# A minibinder against a bacterial DUF1353 protein

The target is a bacterial protein containing a DUF1353 domain. The binding site lies toward its C-terminal end and consists of helices and the loops between them. A 91-residue minibinder faces this surface with a sheet of strands and their adjoining loops.

Target sequence: MGNGIFSGNPKTEWLSDKGSDRDMRVLDAFWYIDPAGRRWDAPAGTIINGASIPRTLWSSVGSPYTGDYRRAALVHDAAMGKEGIRRADADTMFYYACLAGGCSLLQAKMLYAGVRVGAWASNTQVLSMDPAAQLPDGYRLPGQQSPRELEVRARYTVIANQLMATSDNFADIERVVNKNLGTPPGP

Starting binder sequence: SGSPQELQVIVDSEGMSVEEVEERLRELVPELLRDAGIEPDYDKPIRIERKGDFWVVQHVGRLYVIYLFVARNKGKLQVYVYILELGPINQ

Computed backbone of the complex, before any changes:
């Protein structure tokens, strides 16, 4: 009943020496049981990096290391590294895990959109219109503004706006997301 | 100038074919540039790619780049607009 149950509070440590300060290691086994009774494990030693939600969206949805969805992000990251896991199942699990961790229904909808855009970006050839090839000699774009990152932000924004008008019924939420992104591919 | 502008616009698309949507998007690019105070560079191409009901539009002028990311939903186009004015490299 409800949104499922976590095993407790995770223990993690930073991995600053591996070229990214954002990576963390799970120190003790951690798990989530979803509303359907399925267990989602993050064994001790699991490396988590927040890859479930594209970094360019973190300012919109929040970092995976803060907020009420940290535990959901942990088990979702762990699931992403396992063979035989249907991405659609892991993304659905993430929605309920966010609720179980204390997210509001609106937050869970937005975070679900985040992981679904992440899945789409990982498995879709995003338009790559690098403007550098078309720029006049001597001009460069400031900073790191790739067409892939722009499209990821745009697709998330479109979905988020539609989800504000969508019921909190998960089937309705999933339908809106799938209409905009397509169904996630299976294992 | 020098900082990107990001905004959203909604455009009516009820009853439009894909070709009509793309024609409207080509017209929208110079309108958005002018609204941002940027004179369009008509010498440079406007490129459009589509995947289903989603379009990406790119137009790179001499002193700017503009992208439109467009989703069609319920007879409307939701258009995410990104405009960046290009500065001299020596800044």

All structures and binding effects described here come from computer predictions, not from measurements. Each candidate is made from the working design, the best so far, and compared with it. Residues cited with numbers below 100 are the binder's, and those above 100 are the target's.

## The middle strands of the sheet

What happens when Phe54Trp and Val60Ala are made together on strand 3, where Phe54 rests against the target's Arg155 and Val60 against Gln134 and Leu135? The pair is expected to hurt binding badly, and the starting sequence remains the working design. The binder can no longer be placed reliably. A bulkier ring may crowd one spot, or alanine may leave a gap at the other, but this candidate cannot separate the two.

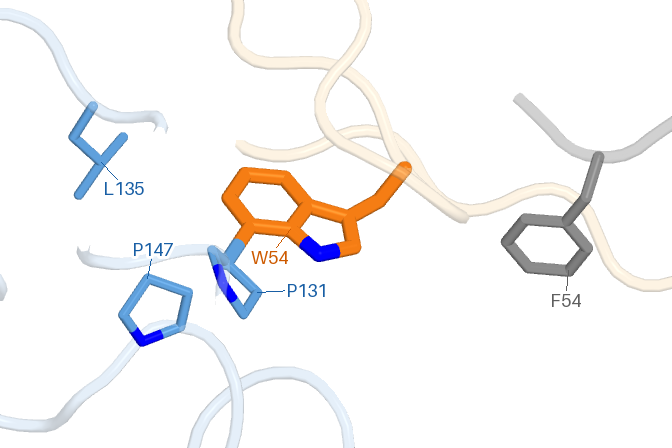
Phe54Trp, with the old binder laid onto the new pose, showing the old side chain in gray, the new one in orange and target residues Pro131, Leu135 and Pro147 in blue. Only one of the repeated predictions is pictured each time, with dashes for its possible hydrogen bonds; only those that persist from model to model count as bonds in the text.

How does Phe69Lys fare on strand 4, where the ring lies against Leu150, Glu151 and Ala154 of a target helix? It is expected to hurt a great deal, so Phe69 stays. No trustworthy arrangement of the complex emerges. Although lysine could in principle pair with Glu151, it probably gives up broad nonpolar contact and puts a charge where water has little access.

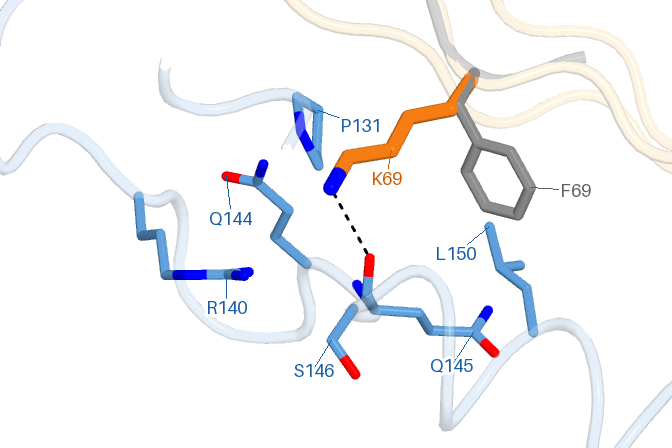
Phe69Lys, with the old binder overlaid on the new pose, and target residues including Arg140, Gln145 and Leu150.

Val56, on strand 3, touches the target's Leu127 and Met129, so what does Val56His do? This substitution is expected to hurt and is set aside. The binder's position becomes uncertain, leaving no new contacts to interpret. One possibility is that a rigid, polar ring fits poorly in the space valine occupies.

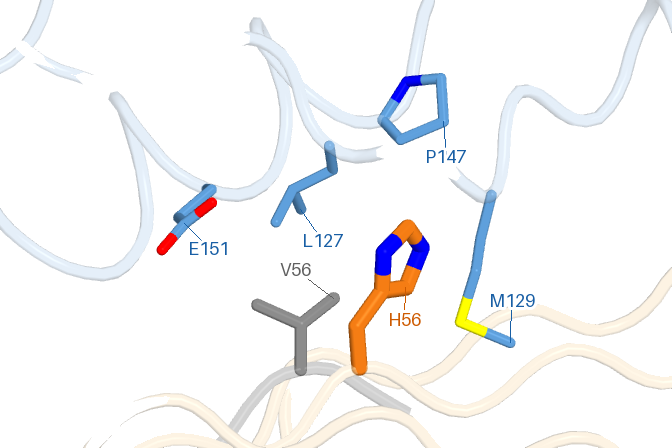
Val56His beside target residues Leu127, Met129, Pro147 and Glu151.

What about Glu49Asp on strand 2, where glutamate also leans on Leu127 and Met129? The change is expected to hurt, and Glu49 is retained. The prediction does not settle on a dependable complex. Aspartate keeps the charge but is one methylene shorter, which suggests that reach matters here.

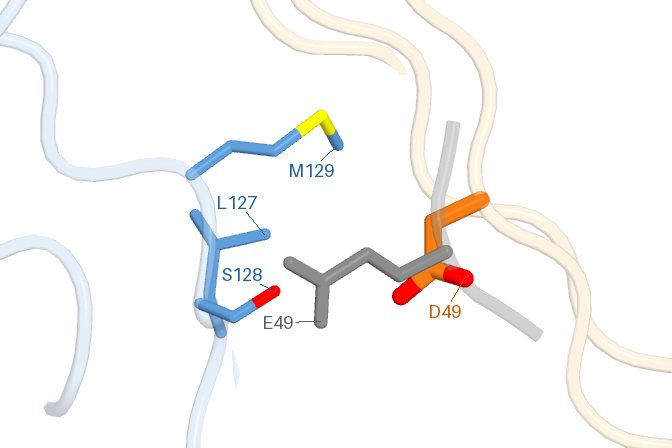
Glu49Asp with target residues Leu127, Ser128 and Met129.

## Strands and loops around the target's long loop

Pro4, on strand 1, has no consistent contact with the target. How does Pro4Thr turn out? It is expected to help greatly, and this candidate becomes the working design. Thr4 only grazes the target's Pro142 and Gln145, while the binder's Leu86 picks up contact with Arg140. These modest contacts seem too little for so large a gain. A likelier reason lies in the backbone: proline lacks an amide hydrogen and restricts strand geometry, so replacing it may let the sheet sit better.

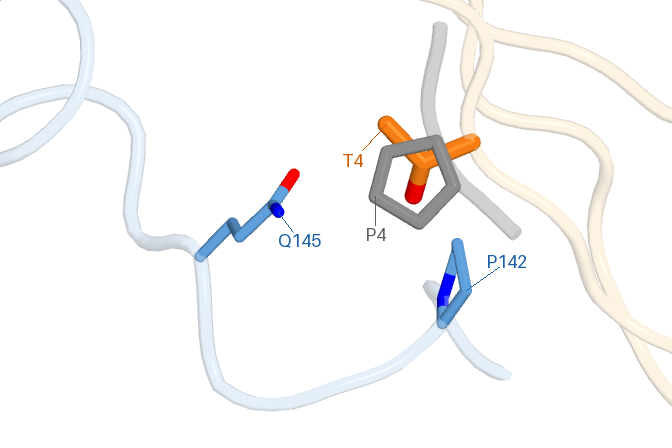
Pro4Thr near target residues Pro142 and Gln145.

What follows from Val60Asn, at a valine that now sits against the target's Gln134? It is expected to hurt severely and is not kept. The binder has no reliable placement. Asparagine is close to valine in size but is polar and less suited to a strand, so either the local packing or the sheet itself may suffer.

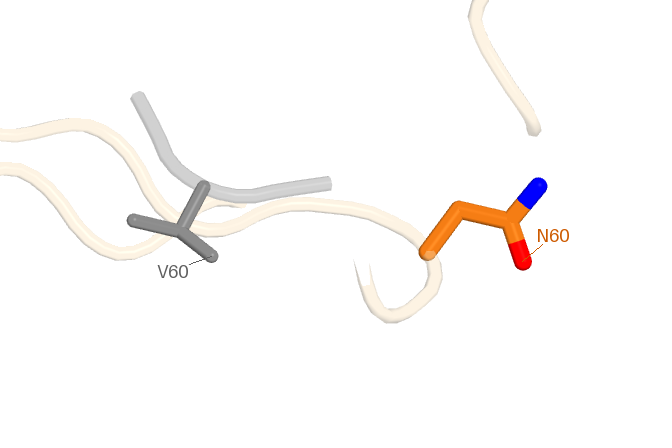
Val60Asn, with the old binder laid onto the new pose and no target residue near enough to draw.

In the working design, Val56 just brushes Leu127, Met129 and Glu151, and the loop residue Gly87 shares a backbone hydrogen bond with the target's Arg140. What do Val56Arg and Gly87Glu do together? They are expected to help, and both are carried forward. Arg56 lies along Met129 and forms a salt bridge with Glu151, though it also approaches the like charge of Arg155. Glu87 keeps the backbone bond, touches Pro142 and adds a salt bridge to Arg140. Meanwhile the binder's Arg47 loses Met129, and Tyr80 loses Val158 and Asn161. Charge pairing plausibly outweighs those losses, but neither substitution can be credited alone.

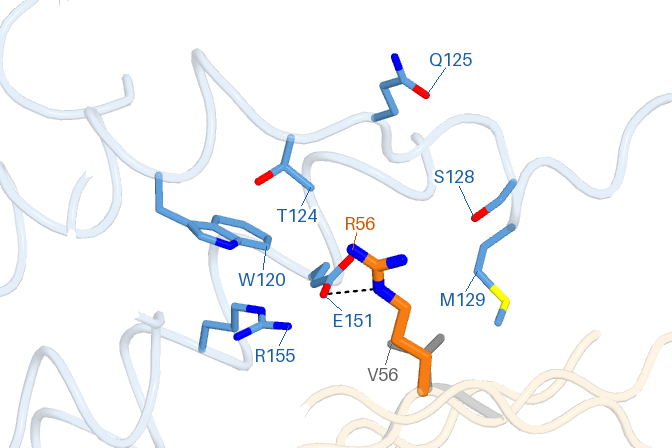
Val56Arg among target residues including Met129, Glu151 and Arg155.

What is the effect of Leu63Gln, in a loop where leucine meets the target's Tyr139? Little change in binding is expected, and Leu63 stays. Glutamine makes no lasting target contact, while Arg47 and Tyr80 recover the contacts they had lost. Either the leucine contributes little or these shifts compensate for it.

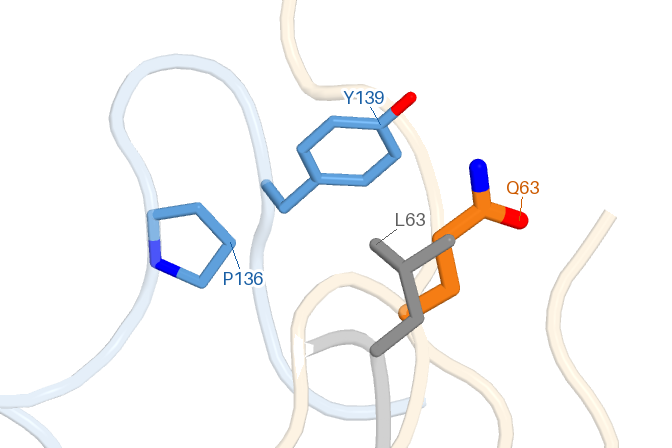
Leu63Gln with target residues Pro136 and Tyr139.

Ile89 lies along Gly138, Tyr139 and Arg140 of the target loop and bonds to Gly138 backbone to backbone. How does Ile89His compare? It is expected to make no real difference, so the working design stands. Histidine loses Tyr139 but preserves the rest, suggesting that the backbone pairing counts for more than this side chain.

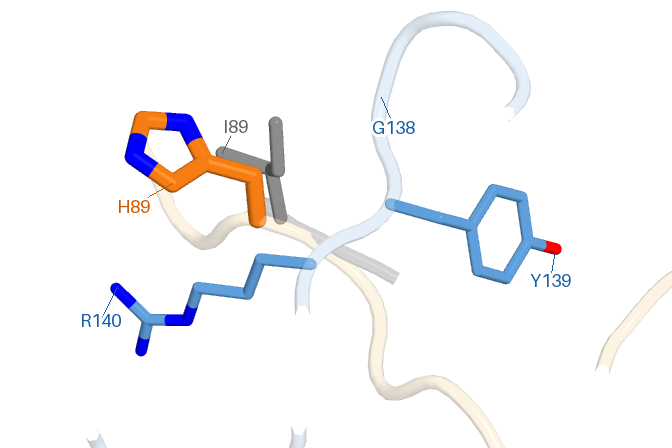
Ile89His alongside target residues Gly138, Tyr139 and Arg140.

And Val60Gln, which puts a longer amide in place of the valine touching Gln134? This is expected to hurt heavily, and valine is retained. Once again the complex cannot be modelled with confidence. Taken with asparagine, and less directly with the paired alanine substitution, the result suggests a need for a compact, branched, nonpolar residue that supports the strand.

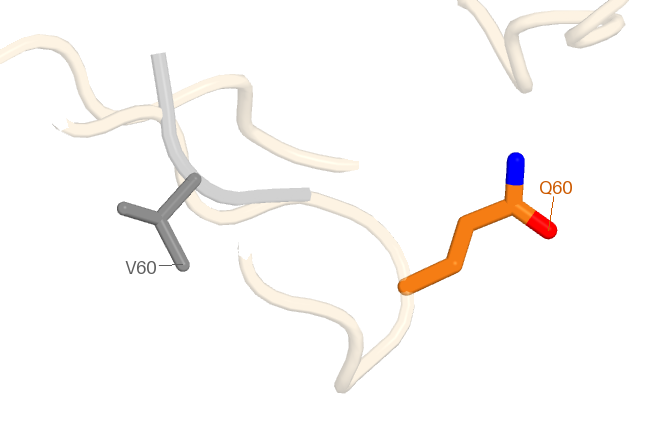
Val60Gln, with the old binder superimposed on the new pose and no target residue within drawing distance.

## Strand 5 and the rim of the interface

What comes of Tyr80Val on strand 5, where the tyrosine now contacts the target's Ala154? The substitution is expected to help and joins the working design. Val80 touches both Ala154 and Thr157. A small, beta-branched side chain favors strand geometry and may fit against this helix more easily than a large aromatic ring.

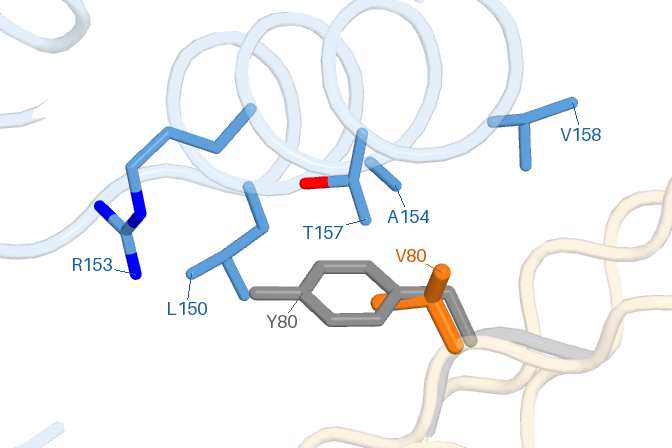
Tyr80Val facing target residues Leu150, Arg153, Ala154, Thr157 and Val158.

Thr4 now hydrogen-bonds to the target's Gln145, and Ile89 still lies along Gly138 through Arg140. Where do Thr4Asn and Ile89Glu lead? Binding is expected to stay about level, and neither is adopted. Asn4 loses Gln145 and only skims Pro142. Glu89 keeps the loop contacts, and both it and Pro88 gain backbone hydrogen bonds to Arg140. Among other shifts, Glu87 stops packing against Arg140, and Leu84 trades Leu141 for Gln145. The gains and losses may simply cancel.

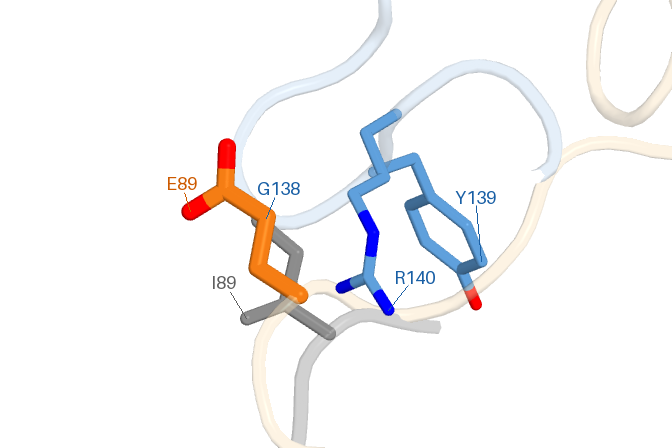
Ile89Glu with target residues Gly138, Tyr139 and Arg140.

What does Phe54Gln do, replacing the ring that rests on the target's Arg155? It is expected neither to help nor to hurt, and Phe54 remains. Glutamine hydrogen-bonds to Arg155 and to the backbone of Asn180, so polar contacts can apparently stand in for ring packing. That tolerance, set beside the sensitivity of Val60, makes Val60Ala the likelier culprit in the first candidate, although tryptophan is untested alone.

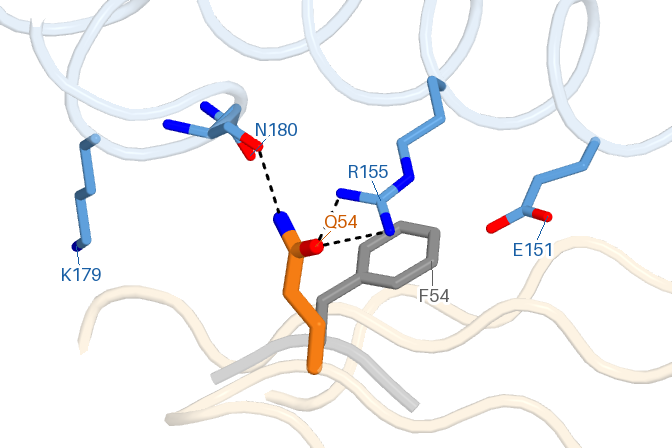
Phe54Gln with target residues Glu151, Arg155, Lys179 and Asn180.

How do Thr4Ile and Glu85Ile fare together, given that Thr4 bonds to Gln145 and Glu85 makes only glancing contact with Pro142? The expected effect is neutral, leaving the working design unchanged. Ile4 rests on Pro142 instead of Gln145, and Ile85 remains marginal. Both candidates that replace Thr4 lose its hydrogen bond at no net cost, supporting the idea that the earlier gain comes mainly from removing proline.

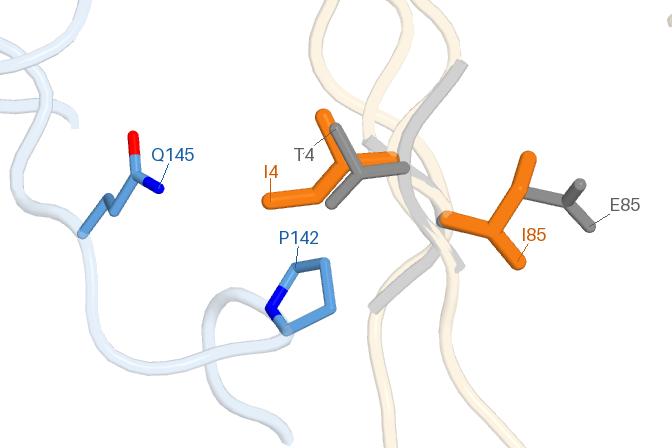
Thr4Ile and Glu85Ile near target residues Pro142 and Gln145.

## Charged and polar positions across the interface

Arg56 lies against Met129 and pairs with Glu151, close to Arg155. What happens with Arg56Lys? Much the same binding is expected, so arginine stays. Lysine keeps the salt bridge to Glu151 and hydrogen-bonds to the backbone of Leu127. The useful feature is probably what the two share and histidine lacks: a positive charge on a long, flexible side chain.

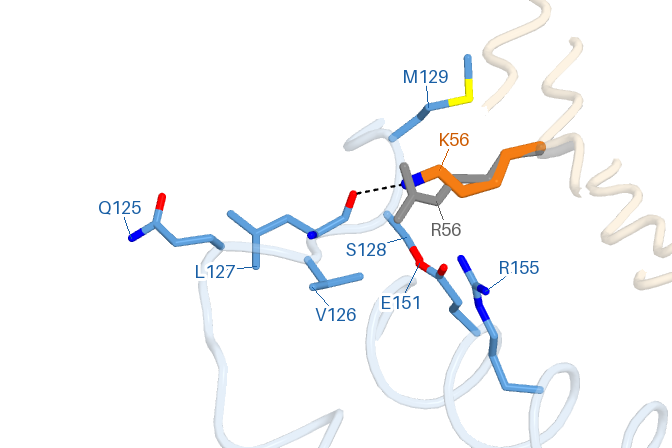
Arg56Lys among target residues including Leu127, Met129, Glu151 and Arg155.

What of the charge reversal Glu49Lys, where glutamate now bonds to the target's Ser128 and leans on Met129? No appreciable change is expected, and Glu49 is kept. Lysine gives up the hydrogen bond but still reaches Met129. Aspartate fares worse, albeit in an earlier working design, so length seems to matter more than the sign of the charge.

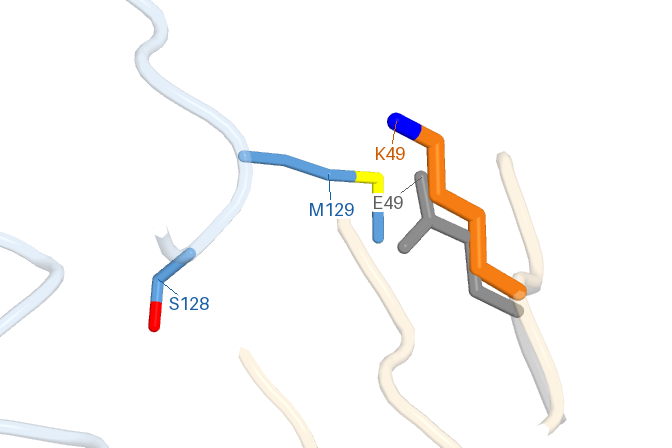
Glu49Lys beside target residues Ser128 and Met129.

Gln78 touches the target's Val158 and hydrogen-bonds to Gln162, while Glu87 touches Pro142 and forms its salt bridge with Arg140. What is the result of Gln78Ile with Glu87Tyr? The combination is expected to hurt and is dropped. Ile78 contacts Val158 and Asn161 but loses the bond to Gln162. Tyr87 keeps the backbone pairing and spreads across Arg140, Leu141 and Pro142, with a hydrogen bond replacing the salt bridge. Thr4 also loses its bond to Gln145. The added packing probably fails to repay the lost polar interactions, though the cost cannot be assigned to either substitution.

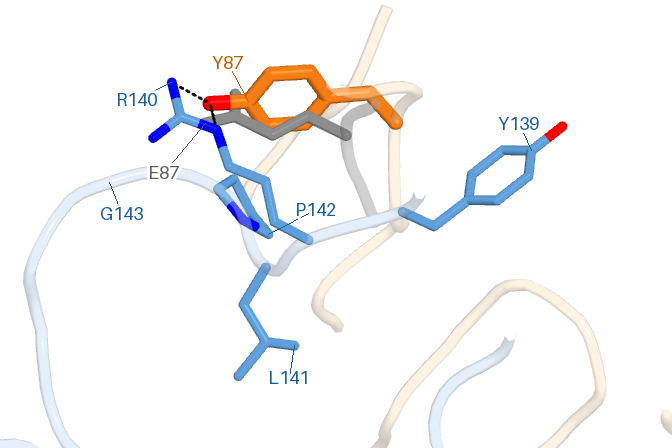
Glu87Tyr against target residues Tyr139 through Gly143.

How does Glu6Ser play out on strand 1, where glutamate is now only in light contact with the target's Arg153? It is expected to leave binding about as it is, and is not taken up. Serine has no persistent target contact, and elsewhere Tyr82 loses its hydrogen bond to the backbone of Leu150 and Leu84 loses Leu141. Glu6 forms a salt bridge with Arg153 in the starting design, but that has already faded, which may explain why removing the charge costs so little.

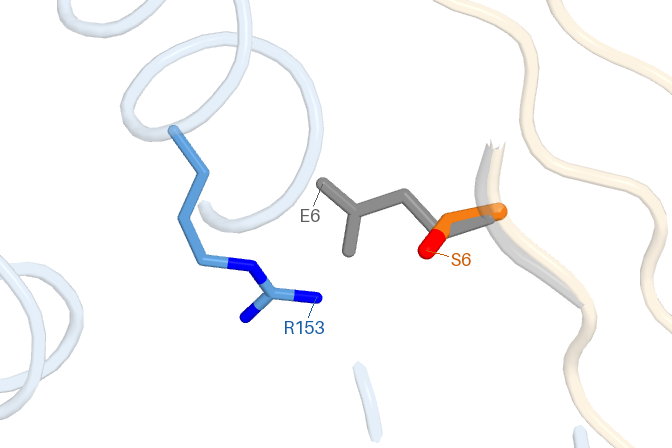
Glu6Ser with target residue Arg153.

## The whole interface

The best design overall carries Pro4Thr, Val56Arg, Tyr80Val and Gly87Glu. It is predicted to bind far better than the starting design, and its interface is modelled with confidence.

Final binder sequence: SGSTQELQVIVDSEGMSVEEVEERLRELVPELLRDAGIEPDYDKPIRIERKGDFWRVQHVGRLYVIYLFVARNKGKLQVVVYILELEPINQ

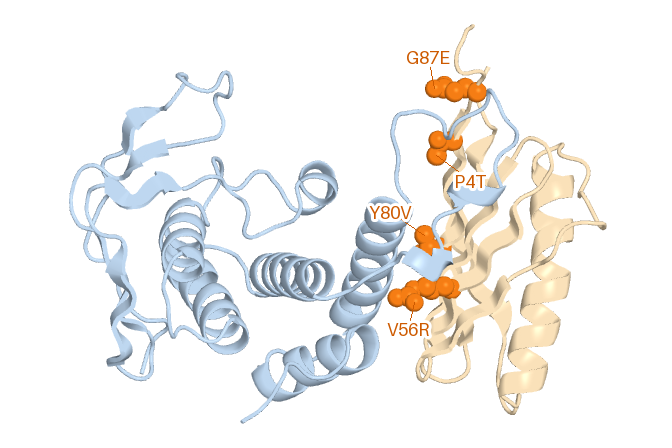
The whole final complex, with the target in pale blue, the binder in pale orange and the side chains that differ from the start as orange spheres.

The predictions favor a regular sheet with well-fitted nonpolar side chains on its contact face: Phe69 against the target's Leu150 and Ala154, Val60 against Gln134, and a compact valine at position 80 against Ala154 and Thr157. Around these, they favor a long, positive side chain at 56 for Glu151, and backbone pairing from positions 87 and 89 to Arg140 and Gly138. Glutamate at 87 and glutamine at 78 also look worth keeping, although the evidence for each comes only from paired substitutions.

Positions 6, 54, 63, 85 and 89 each accept at least one quite different side chain, and position 49 accepts either charge on a long enough one. The predictions argue against proline at 4, aspartate at 49, histidine at 56, polar amides at 60 and lysine in place of the ring at 69.